# Antibody mutations at the surface of a metal-dependent phosphohydrolase

The target is a metal-dependent phosphohydrolase from Actinomycetes.

Target sequence: MTIPTPIRTDLTQRWNEPHRKHHNQRHLDEVLAALETLRGAGLEFAERPVVLAAWFHDAIYDPAGSDNEGDSAELARSLLAEDPDRDEVARLVEMTRDHRPADDDANGIALADADFSVLGADPARYDEYAAGVRAEYRHVPDLIFRSTRRGILAEFLTRDHLYASAQAQRLWEEQARANLRREVRSLVRPAG

Starting antibody Fv, with heavy (H:) and light (L:) chains each numbered sequentially: VH: QVQLQQWGAGLLKPSETLSLTCAVYGGSLDDYLWSWIRQPPGKGLEWIGEILGPIFTNYNPSLKSRVTISVDTSKNQFSLKLSSVTAADTAVYYCARAGSAGGTVYFGNWGQGTLVTVSS VL: DVVMTQSPLSLPVTPGEPASISCRSSQSLLDSRGNNELDWYLQKPGQSPQLLIYLASERASGVPDRFSGSGSGTDFTLKISRVEAEDVGVYYCMQTFDDPFTFGQGTKVEIK

Predicted complex (target, then binder):
């Protein structure tokens, strides 16, 4: 799948911005690899709009910002102004705000599950991911970060499934839940 | 310094619900994991589950369908309910405070234990 | 479930002599940060369990230095350099690497 050279150049610079510790080129590469894994496991989706959406989905990333997903979708509309996939790419990028694609949204399911693939990584990679997130939010005081992060992870754990596709659930669900529980526990106080 | 005191009914009939409460003195429930652990008479220890705040709970899969752990922050207490008990649930039940350091969870403070007997 | 196997299950001791308890896990307890997620507890007669060692080798506050923990991966040891009468009771290892947390079956230490 070929991305137009001017767009690839622009997005490559953004994904390599110095403040990015998790939401960087490695994350993009992992999402793209996860899409290939899901296709190989039998998940059907439209390759071009989903791969473009992966390139755009965190193209604007400011940890202090309020709508990175909306800003990234607007960038996609601008750079893909005359592309037949423009509106689908922008829609998919906005969907990453909550990772809750509709049951019949094949493209949304593929992107959402691939974006969450790092949650199901082996423990060493998950711990790097978690440290990267903390580093991107170092401007947030530790007590507030820990309380907020625990709440987000605990909410994920209340869901019946982290992943929408059967393929991703089979591949990643068990390990992802173990990783989330381990991080939640690491965010409590040491007992005396 | 932190002390845990537990209570609840000690004698149950089969099919009843076990209900125990653990009160925390000298510290807050906030930011710690709180657990229940049981010990059948003359046998070893079994972890039942844990709670952090009102929504993070994690239960031993062998008991998951029958266990509820909850907190009451206004009373600084947490509780255990175990439904549909049988004689196999006869044990001393302990509440405990867990902390975490370097990736391990450890139980540094324990309640005094409550013997719960389920009649046959 | 991770199976924790202790040996011996019964350990008669003479006060003043050293004692050693083994704990073996069915899988490695070494996490991605290099820590072994294993605790040791002592349950004295008629009492609740009390923490002795966490992270395989770290002594809990107030625990005498005659207690030491060692080992890595799947094989762990608790040593008492000179047993005292107050050390009688049942010793348990516990892993926190994987859910559910599981204990060894216990080692009963008693005076000969």
């Amino acid at each position: 799948m070929t991305i137009p050279t001017p767009i690839r150049t622009d997005l490559t610079q953004r994904w390599n911005e110095p403040h990015r510790k998790h939401h960087n080129q490695r994350h993009l590469d992992e999402v793209l690899a996860a899409l290939e894994t899901l296709r190989g496991a039998g998940l059907e989706f439209a390759e071009r709009p989903v791969v473009l959406a992966a390139w755009f989905h965190d193209a604007i990333y400011d940890p202090a910002g309020s709508d990175n997903e909306g800003d990234s979708a607007e960038l996609a509309r601008s750079l893909l102004a005359e592309d037949p996939d423009r509106d689908e790419v922008a829609r998919l990028v906005e969907m990453t705000r909550d990772h809750r694609p509709a049951d019949d949204d094949a493209n949304g399911i593929a992107l959402a599950d691939a974006d969450f693939s790092v949650l199901g990584a082996d423990p060493a990679r998950y711990d790097e991911y978690a440290a990267g997130v903390r580093a991107e939010y170092r401007h947030v005081p530790d007590l507030i970060f820990r309380s907020t992060r625990r709440g987000i992870l605990a909410e994920f754990l209340t869901r019946d499934h982290l992943y929408a596709s059967a393929q991703a659930q089979r591949l990643w669900e068990e390990q992802a839940r173990a990783n989330l529980r381990r991080e939640v526990r690491s965010l409590v106080r040491p007992a005396g | 310094q932190v002390q845990l005191q537990q209570w609840g009914a000690g004698l149950l009939k089969p099919s009843e619900t076990l209900s125990l409460t653990c009160a925390v003195y000298g510290g807050s429930l906030d930011d710690y994991l709180w657990s229940w652990i049981r010990q059948p008479p003359g046998k070893g220890l079994e972890w039942i589950g844990e709670i952090l705040g009102p929504i993070f709970t994690n239960y031993n899969p062998s008991l998951k369908s029958r266990v509820t752990i909850s907190v009451d922050t206004s009373k600084n207490q947490f509780s255990l309910k175990l439904s549909s008990v049988t004689a196999a649930d006869t044990a001393v039940y302990y509440c405990a405070r867990a902390g975490s350091a370097g990736g391990t969870v450890y139980f540094g403070n324990w309640g005094q234990g409550t013997l719960v007997t389920v009649s046959s | 479930d991770v199976v924790m196997t202790q040996s011996p299950l019964s350990l008669p001791v003479t006060p003043g002599e050293p004692a050693s308890i083994s704990c073996r896990s069915s899988q490695s307890l070494l996490d991605s940060r290099g820590n072994n997620e294993l605790d040791w507890y002592l349950q004295k007669p008629g009492q609740s369990p009390q923490l002795l060692i966490y992270l395989a080798s770290e002594r809990a506050s107030g625990v005498p230095d005659r207690f030491s923990g060692s080992g890595s991966g799947t094989d762990f040891t608790l040593k008492i350099s000179r047993v005292e009468a107050e050390d009688v009771g049942v010793y348990y290892c516990m892993q926190t690497f994987d859910d559910p947390f599981t204990f060894g079956q216990g080692t009963k230490v008693e005076i000969k």

All structures and binding effects described here are computer predictions, not measurements.

## The heavy-chain loops

The first variant combines H:D31L and H:L33P in CDR-H1, and it underperforms the starting design by a wide margin in silico. Originally, H:Asp31 forms a salt bridge with the target's Arg150 and a backbone hydrogen bond with Arg189, while H:Leu33 rests against Arg185 and Val188 (unprefixed residues always belong to the target). The variant cannot be placed reliably on the target. Leucine removes a charge and proline restricts the backbone, so either could be responsible.

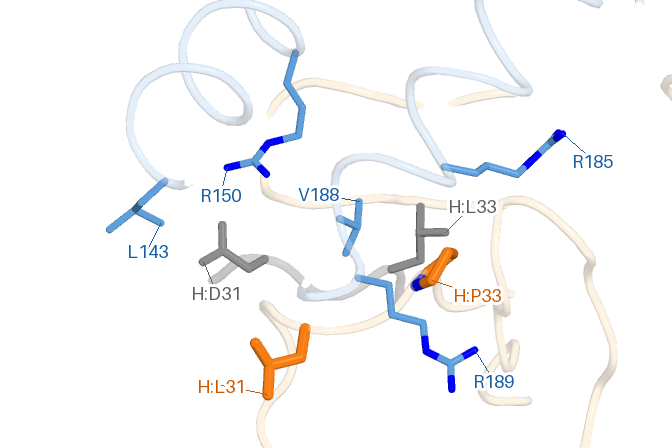
H:D31L and H:L33P near Arg150, Arg185, Val188 and Arg189, with old side chains in gray, new ones in orange and target residues in blue. Each close-up shows one of several predicted models, with close polar atoms joined by dashes; only those that persist from model to model count as bonds in the text.

With H:F56Y in CDR-H2, predicted binding is stronger, and this becomes the best design so far. Both rings lie against Leu157, Arg181 and Val184, so the contacts do not explain the gain. Tyrosine may suit this partly greasy, partly charged patch because it keeps the aromatic face while adding a polar tip.

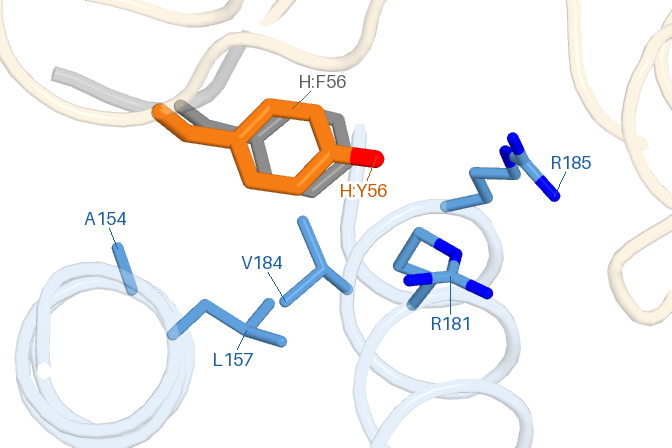
H:F56Y beside Leu157, Arg181 and Val184.

H:A98Y in CDR-H3 underperforms in silico and is dropped. Like alanine, tyrosine only grazes Ala191. Meanwhile, H:Ser100 and H:Tyr106 lose their hydrogen bonds to the backbone of Arg185 and Ala191, respectively, suggesting that the bulky ring disturbs its own loop.

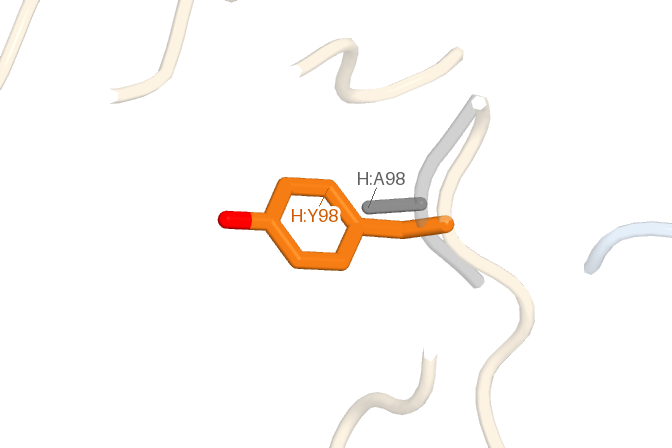
H:A98Y, with no target residue near enough to be drawn.

## Around Arg181 and Arg185

Pairing H:S100Q in CDR-H3 with L:D99E in CDR-L3 leaves predicted binding about the same, and neither is kept. Serine's hydrogen bond to the Arg185 backbone gives way to one from glutamine to the Val188 backbone, with packing against Ser186 and Val188. L:Glu99 retains the aspartate's salt bridges to Arg181 and Arg185, so either acid appears able to serve there.

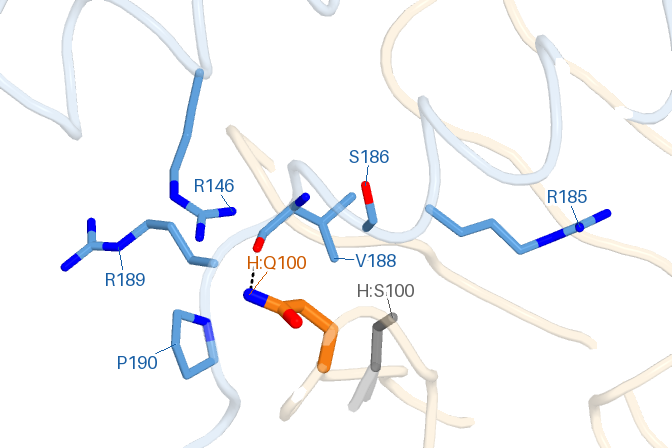
H:S100Q among Arg185, Ser186, Val188 and Arg189.

Predicted binding is weaker with L:D99N, which is discarded. Asparagine is about the size of aspartate but uncharged. Both salt bridges disappear, leaving only a glancing contact with Arg185. This single mutation points to negative charge as what the arginine pair needs.

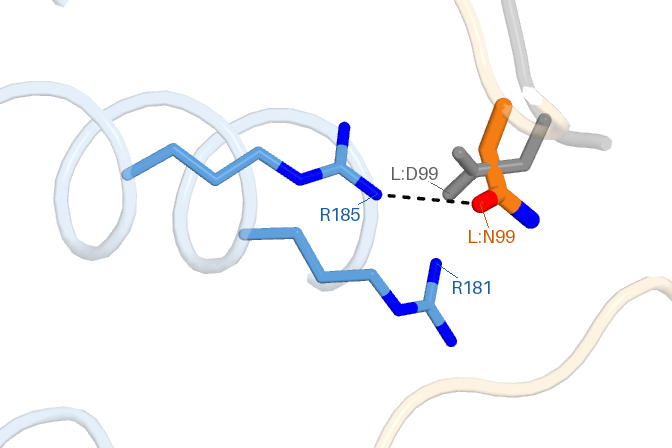
L:D99N facing Arg181 and Arg185.

The variant carrying H:L33F and the CDR-L1 mutation L:S32G falls far behind the best design so far in silico. H:Phe33 adds Val184 to the leucine's partners, Arg185 and Val188. L:Gly32 still hydrogen-bonds to Asp127, through its backbone, but gives up the serine's packing on Pro123 and Ala124. Although new contacts form with the target's C-terminal loop, CDR-H2 loses contacts with Ala154, Val184 and Val188. The larger ring may crowd that neighboring antibody loop, but the mutations are not tested separately.

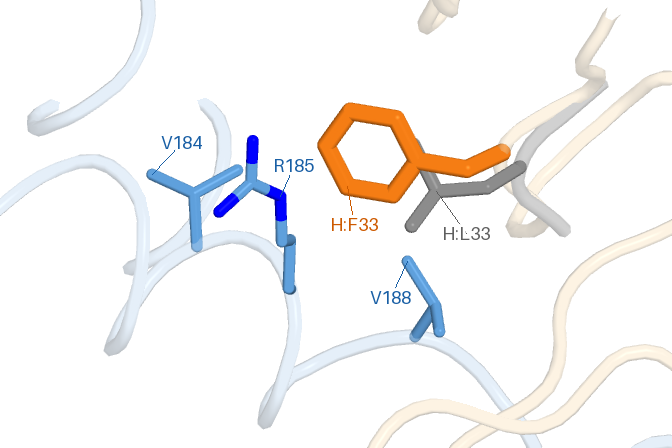
H:L33F next to Val184, Arg185 and Val188.

## Across the helices and the C-terminal loop

H:Y32R in CDR-H1 together with H:L52K in CDR-H2 makes predicted binding much weaker. Beforehand, H:Tyr32 lies against Arg189 and Ala191, and H:Leu52 against Arg150 and Val188. Afterward, no dependable binding arrangement emerges. Both mutations put positive charge near a target arginine, making repulsion a plausible cause.

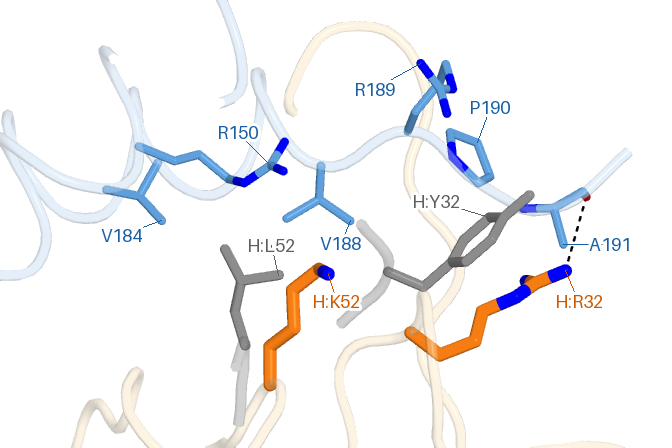
H:Y32R and H:L52K near Arg150, Val188, Arg189 and Ala191.

Next come H:A98M and L:S32F, which together underperform in silico. Methionine merely brushes Val188, Arg189 and Ala191. Phenylalanine extends the serine's packing to Asp127 and Arg182 but cannot supply its hydrogen bond to Asp127. H:Ser100 gains contacts with the C-terminal loop, while H:Leu52 loses Val188 and H:Asn58 loses Arg181. This is another setback involving a larger residue at H:98, though the lost hydrogen bond could also matter.

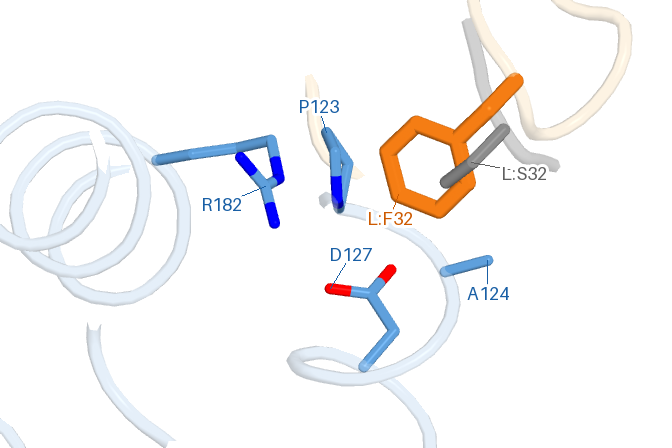
L:S32F beside Pro123, Ala124, Asp127 and Arg182.

Combining H:Y56Q with H:R97Y in CDR-H3 weakens predicted binding sharply. Of the former ring's three partners, H:Gln56 holds only Leu157. H:Tyr97 keeps the arginine's contact with Ala191 and adds a hydrogen bond to the Gly192 backbone. Elsewhere, H:Asp31 switches its salt bridge from Arg150 to Arg189, and L:Arg33 loses its bridge to Asp127. Removing the broad aromatic surface at H:56 probably contributes to the decline.

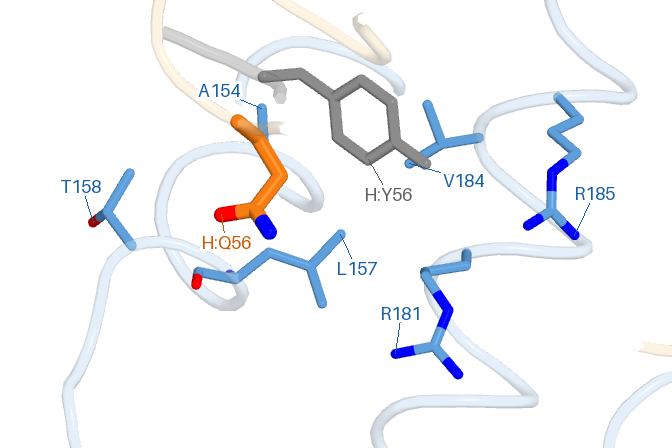
H:Y56Q near Leu157, Arg181 and Val184.

H:G103E in CDR-H3 plus L:R33K in CDR-L1 performs about level with the best design so far in silico and is not adopted. Where glycine had no lasting contact, glutamate forms a salt bridge with Arg182, but it also approaches the like-charged Asp127. Lysine only skims Asp127, losing the arginine's salt bridge. The gains and losses may cancel.

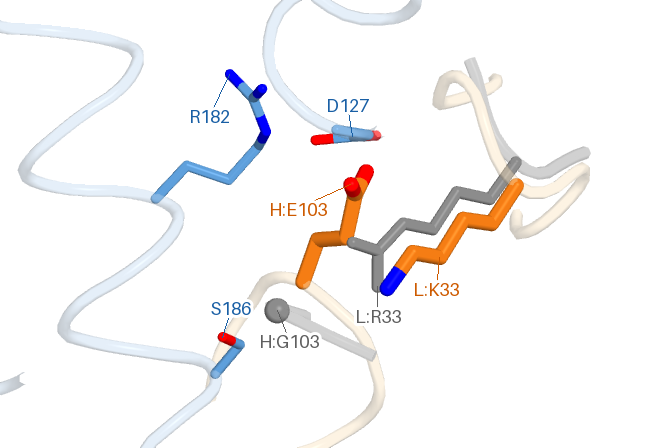
H:G103E and L:R33K around Asp127, Arg182 and Ser186.

With H:Y32P and the reversion H:Y56F, predicted binding is far weaker. Proline gives up the tyrosine's packing on Arg189 and Ala191 and scarcely reaches Val188. Its neighbor H:Asp31 loses both the Arg150 salt bridge and the Arg189 backbone bond, and L:Arg33 parts from Asp127. H:Phe56 keeps the same partners but undoes an earlier gain. Proline may add to that cost by distorting CDR-H1.

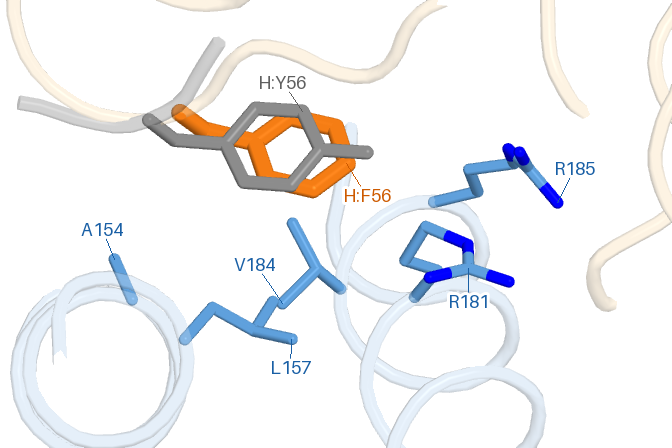
H:Y56F against Leu157, Arg181 and Val184.

H:Y32D with H:N58F in CDR-H2 makes little difference in silico, so the best design so far still carries only H:F56Y. Aspartate makes just slight contact with Arg189, and phenylalanine rests on Arg181 as asparagine did. H:Asp31 and H:Leu33 lose packing on Arg189 and Val188, respectively. The ring at H:32 thus seems dispensable in this pairing, perhaps because an acid suits the positive surroundings or because H:Phe58 compensates.

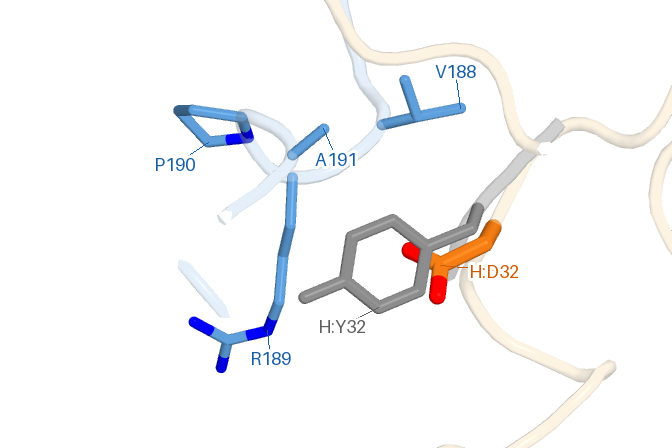
H:Y32D near Val188, Arg189, Pro190 and Ala191.

## CDR-H3 and its neighbors

The double mutation H:R97I and H:S100G underperforms in silico. Isoleucine preserves the arginine's contact with Ala191, but glycine loses the serine's hydrogen bond to Arg185 and hardly meets Pro190 and Ala191. H:Val105 also comes away from Arg185, and H:Tyr106 loses its bond to Ala191. A more flexible, less anchored CDR-H3 could account for this.

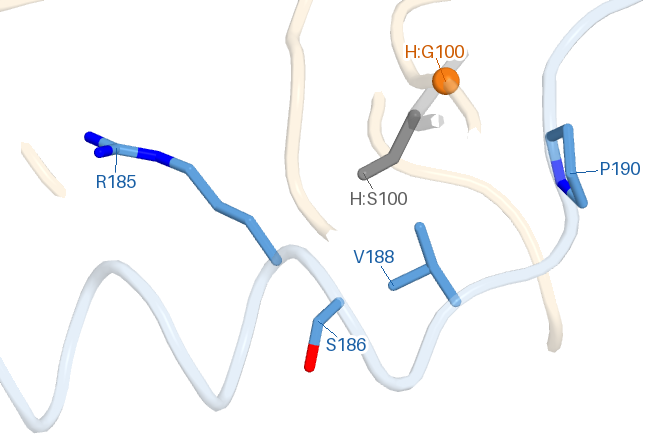
H:S100G near Arg185, Ser186, Val188 and Pro190.

H:D31G with H:G99V outperforms the best design so far in silico, and both are carried forward. H:Gly31 sacrifices the Arg150 salt bridge yet keeps the backbone bond to Arg189, so that bridge is not essential here. In CDR-H3, H:Val99 packs against Pro190 and Ala191, where glycine only grazed Ala191. H:Asp30 gains a hydrogen bond to Arg189, and H:Ser100 gains one to Val188, although some packing by H:Leu52, H:Tyr56 and H:Arg97 is lost. Together, the mutations seem to fit the C-terminal loop more closely.

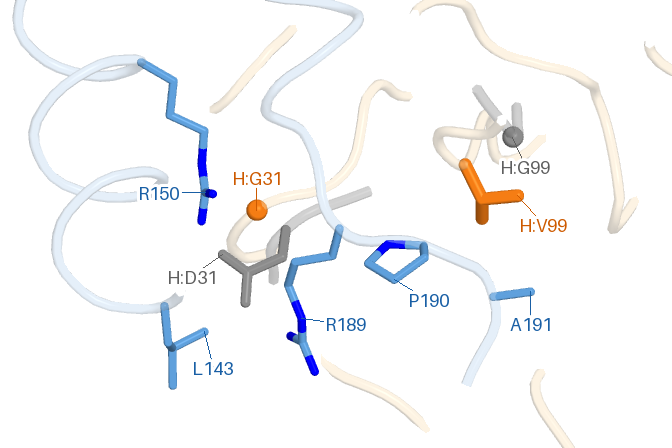
H:D31G and H:G99V near Arg150, Arg189, Pro190 and Ala191.

Adding H:L52V and H:S100E strengthens predicted binding, and both are kept. The shorter H:Val52 makes only faint contact with Arg150, on which leucine packed, and with Val188. H:Glu100 gives up the serine's hydrogen bond to Val188 but keeps the Arg189 backbone bond, packs on Ser186 and Val188, and reaches Arg146 to form a salt bridge. H:Tyr56 regains Val184 and H:Val105 picks up Val188, while H:Leu33 loses Arg185. The new charge pair is an attractive explanation, since uncharged glutamine brought no gain in an earlier pairing, but neither variant isolates this position.

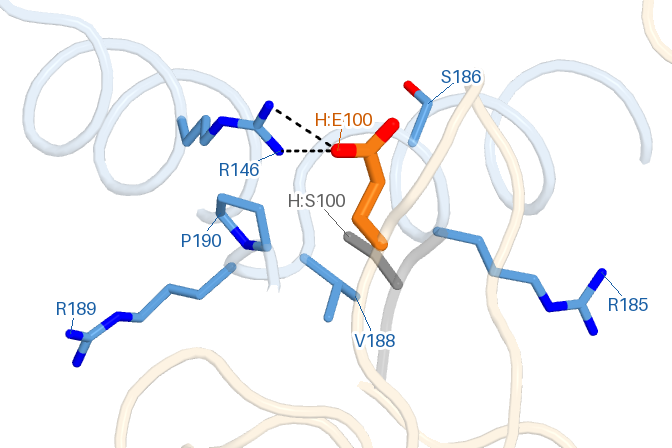
H:S100E beside Arg146, Ser186, Val188 and Arg189.

## What this target wants from a binder

The best design overall carries H:D31G, H:L52V, H:F56Y, H:G99V and H:S100E. Its predicted binding is much stronger than that of the starting design, and its interface is modelled with confidence.

Its sequence: VH: QVQLQQWGAGLLKPSETLSLTCAVYGGSLDGYLWSWIRQPPGKGLEWIGEIVGPIYTNYNPSLKSRVTISVDTSKNQFSLKLSSVTAADTAVYYCARAVEAGGTVYFGNWGQGTLVTVSS VL: DVVMTQSPLSLPVTPGEPASISCRSSQSLLDSRGNNELDWYLQKPGQSPQLLIYLASERASGVPDRFSGSGSGTDFTLKISRVEAEDVGVYYCMQTFDDPFTFGQGTKVEIK

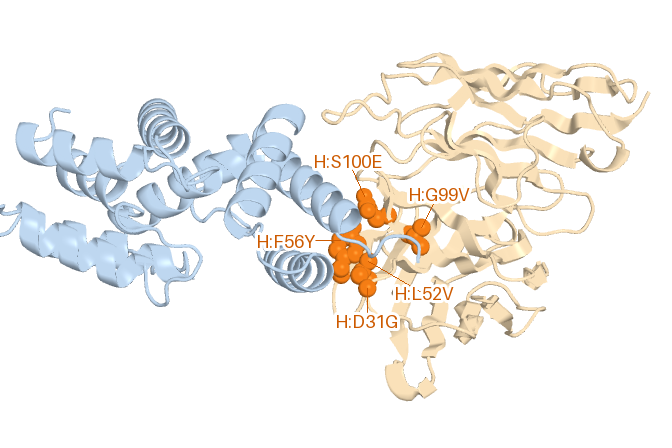
The final complex, with the target in pale blue, the antibody in pale orange and side chains that differ from the start as orange spheres.

The predictions favor acids facing the target's helical arginines. L:99 needs a negative charge for Arg181 and Arg185, H:Glu50 also pairs with Arg185, and H:Glu100 reaches Arg146. Asp127 is met by a hydrogen bond from L:Ser32 and the positive charge of L:Arg33.

The patch formed by Leu157, Arg181 and Val184 favors an aromatic ring at H:56, preferably tyrosine. Along the loop from Val188 to Ala191, the favored design uses compact hydrophobic side chains at H:33, H:99 and H:105, with backbone hydrogen bonds to Arg189 from H:30, H:31 and H:100.

The clearest changes to avoid are neutralizing L:99 and placing a bulky residue at H:98. Evidence from paired mutations also argues, less directly, against proline in CDR-H1, positive charge at H:32 and H:52, and large rings at H:33 or L:32.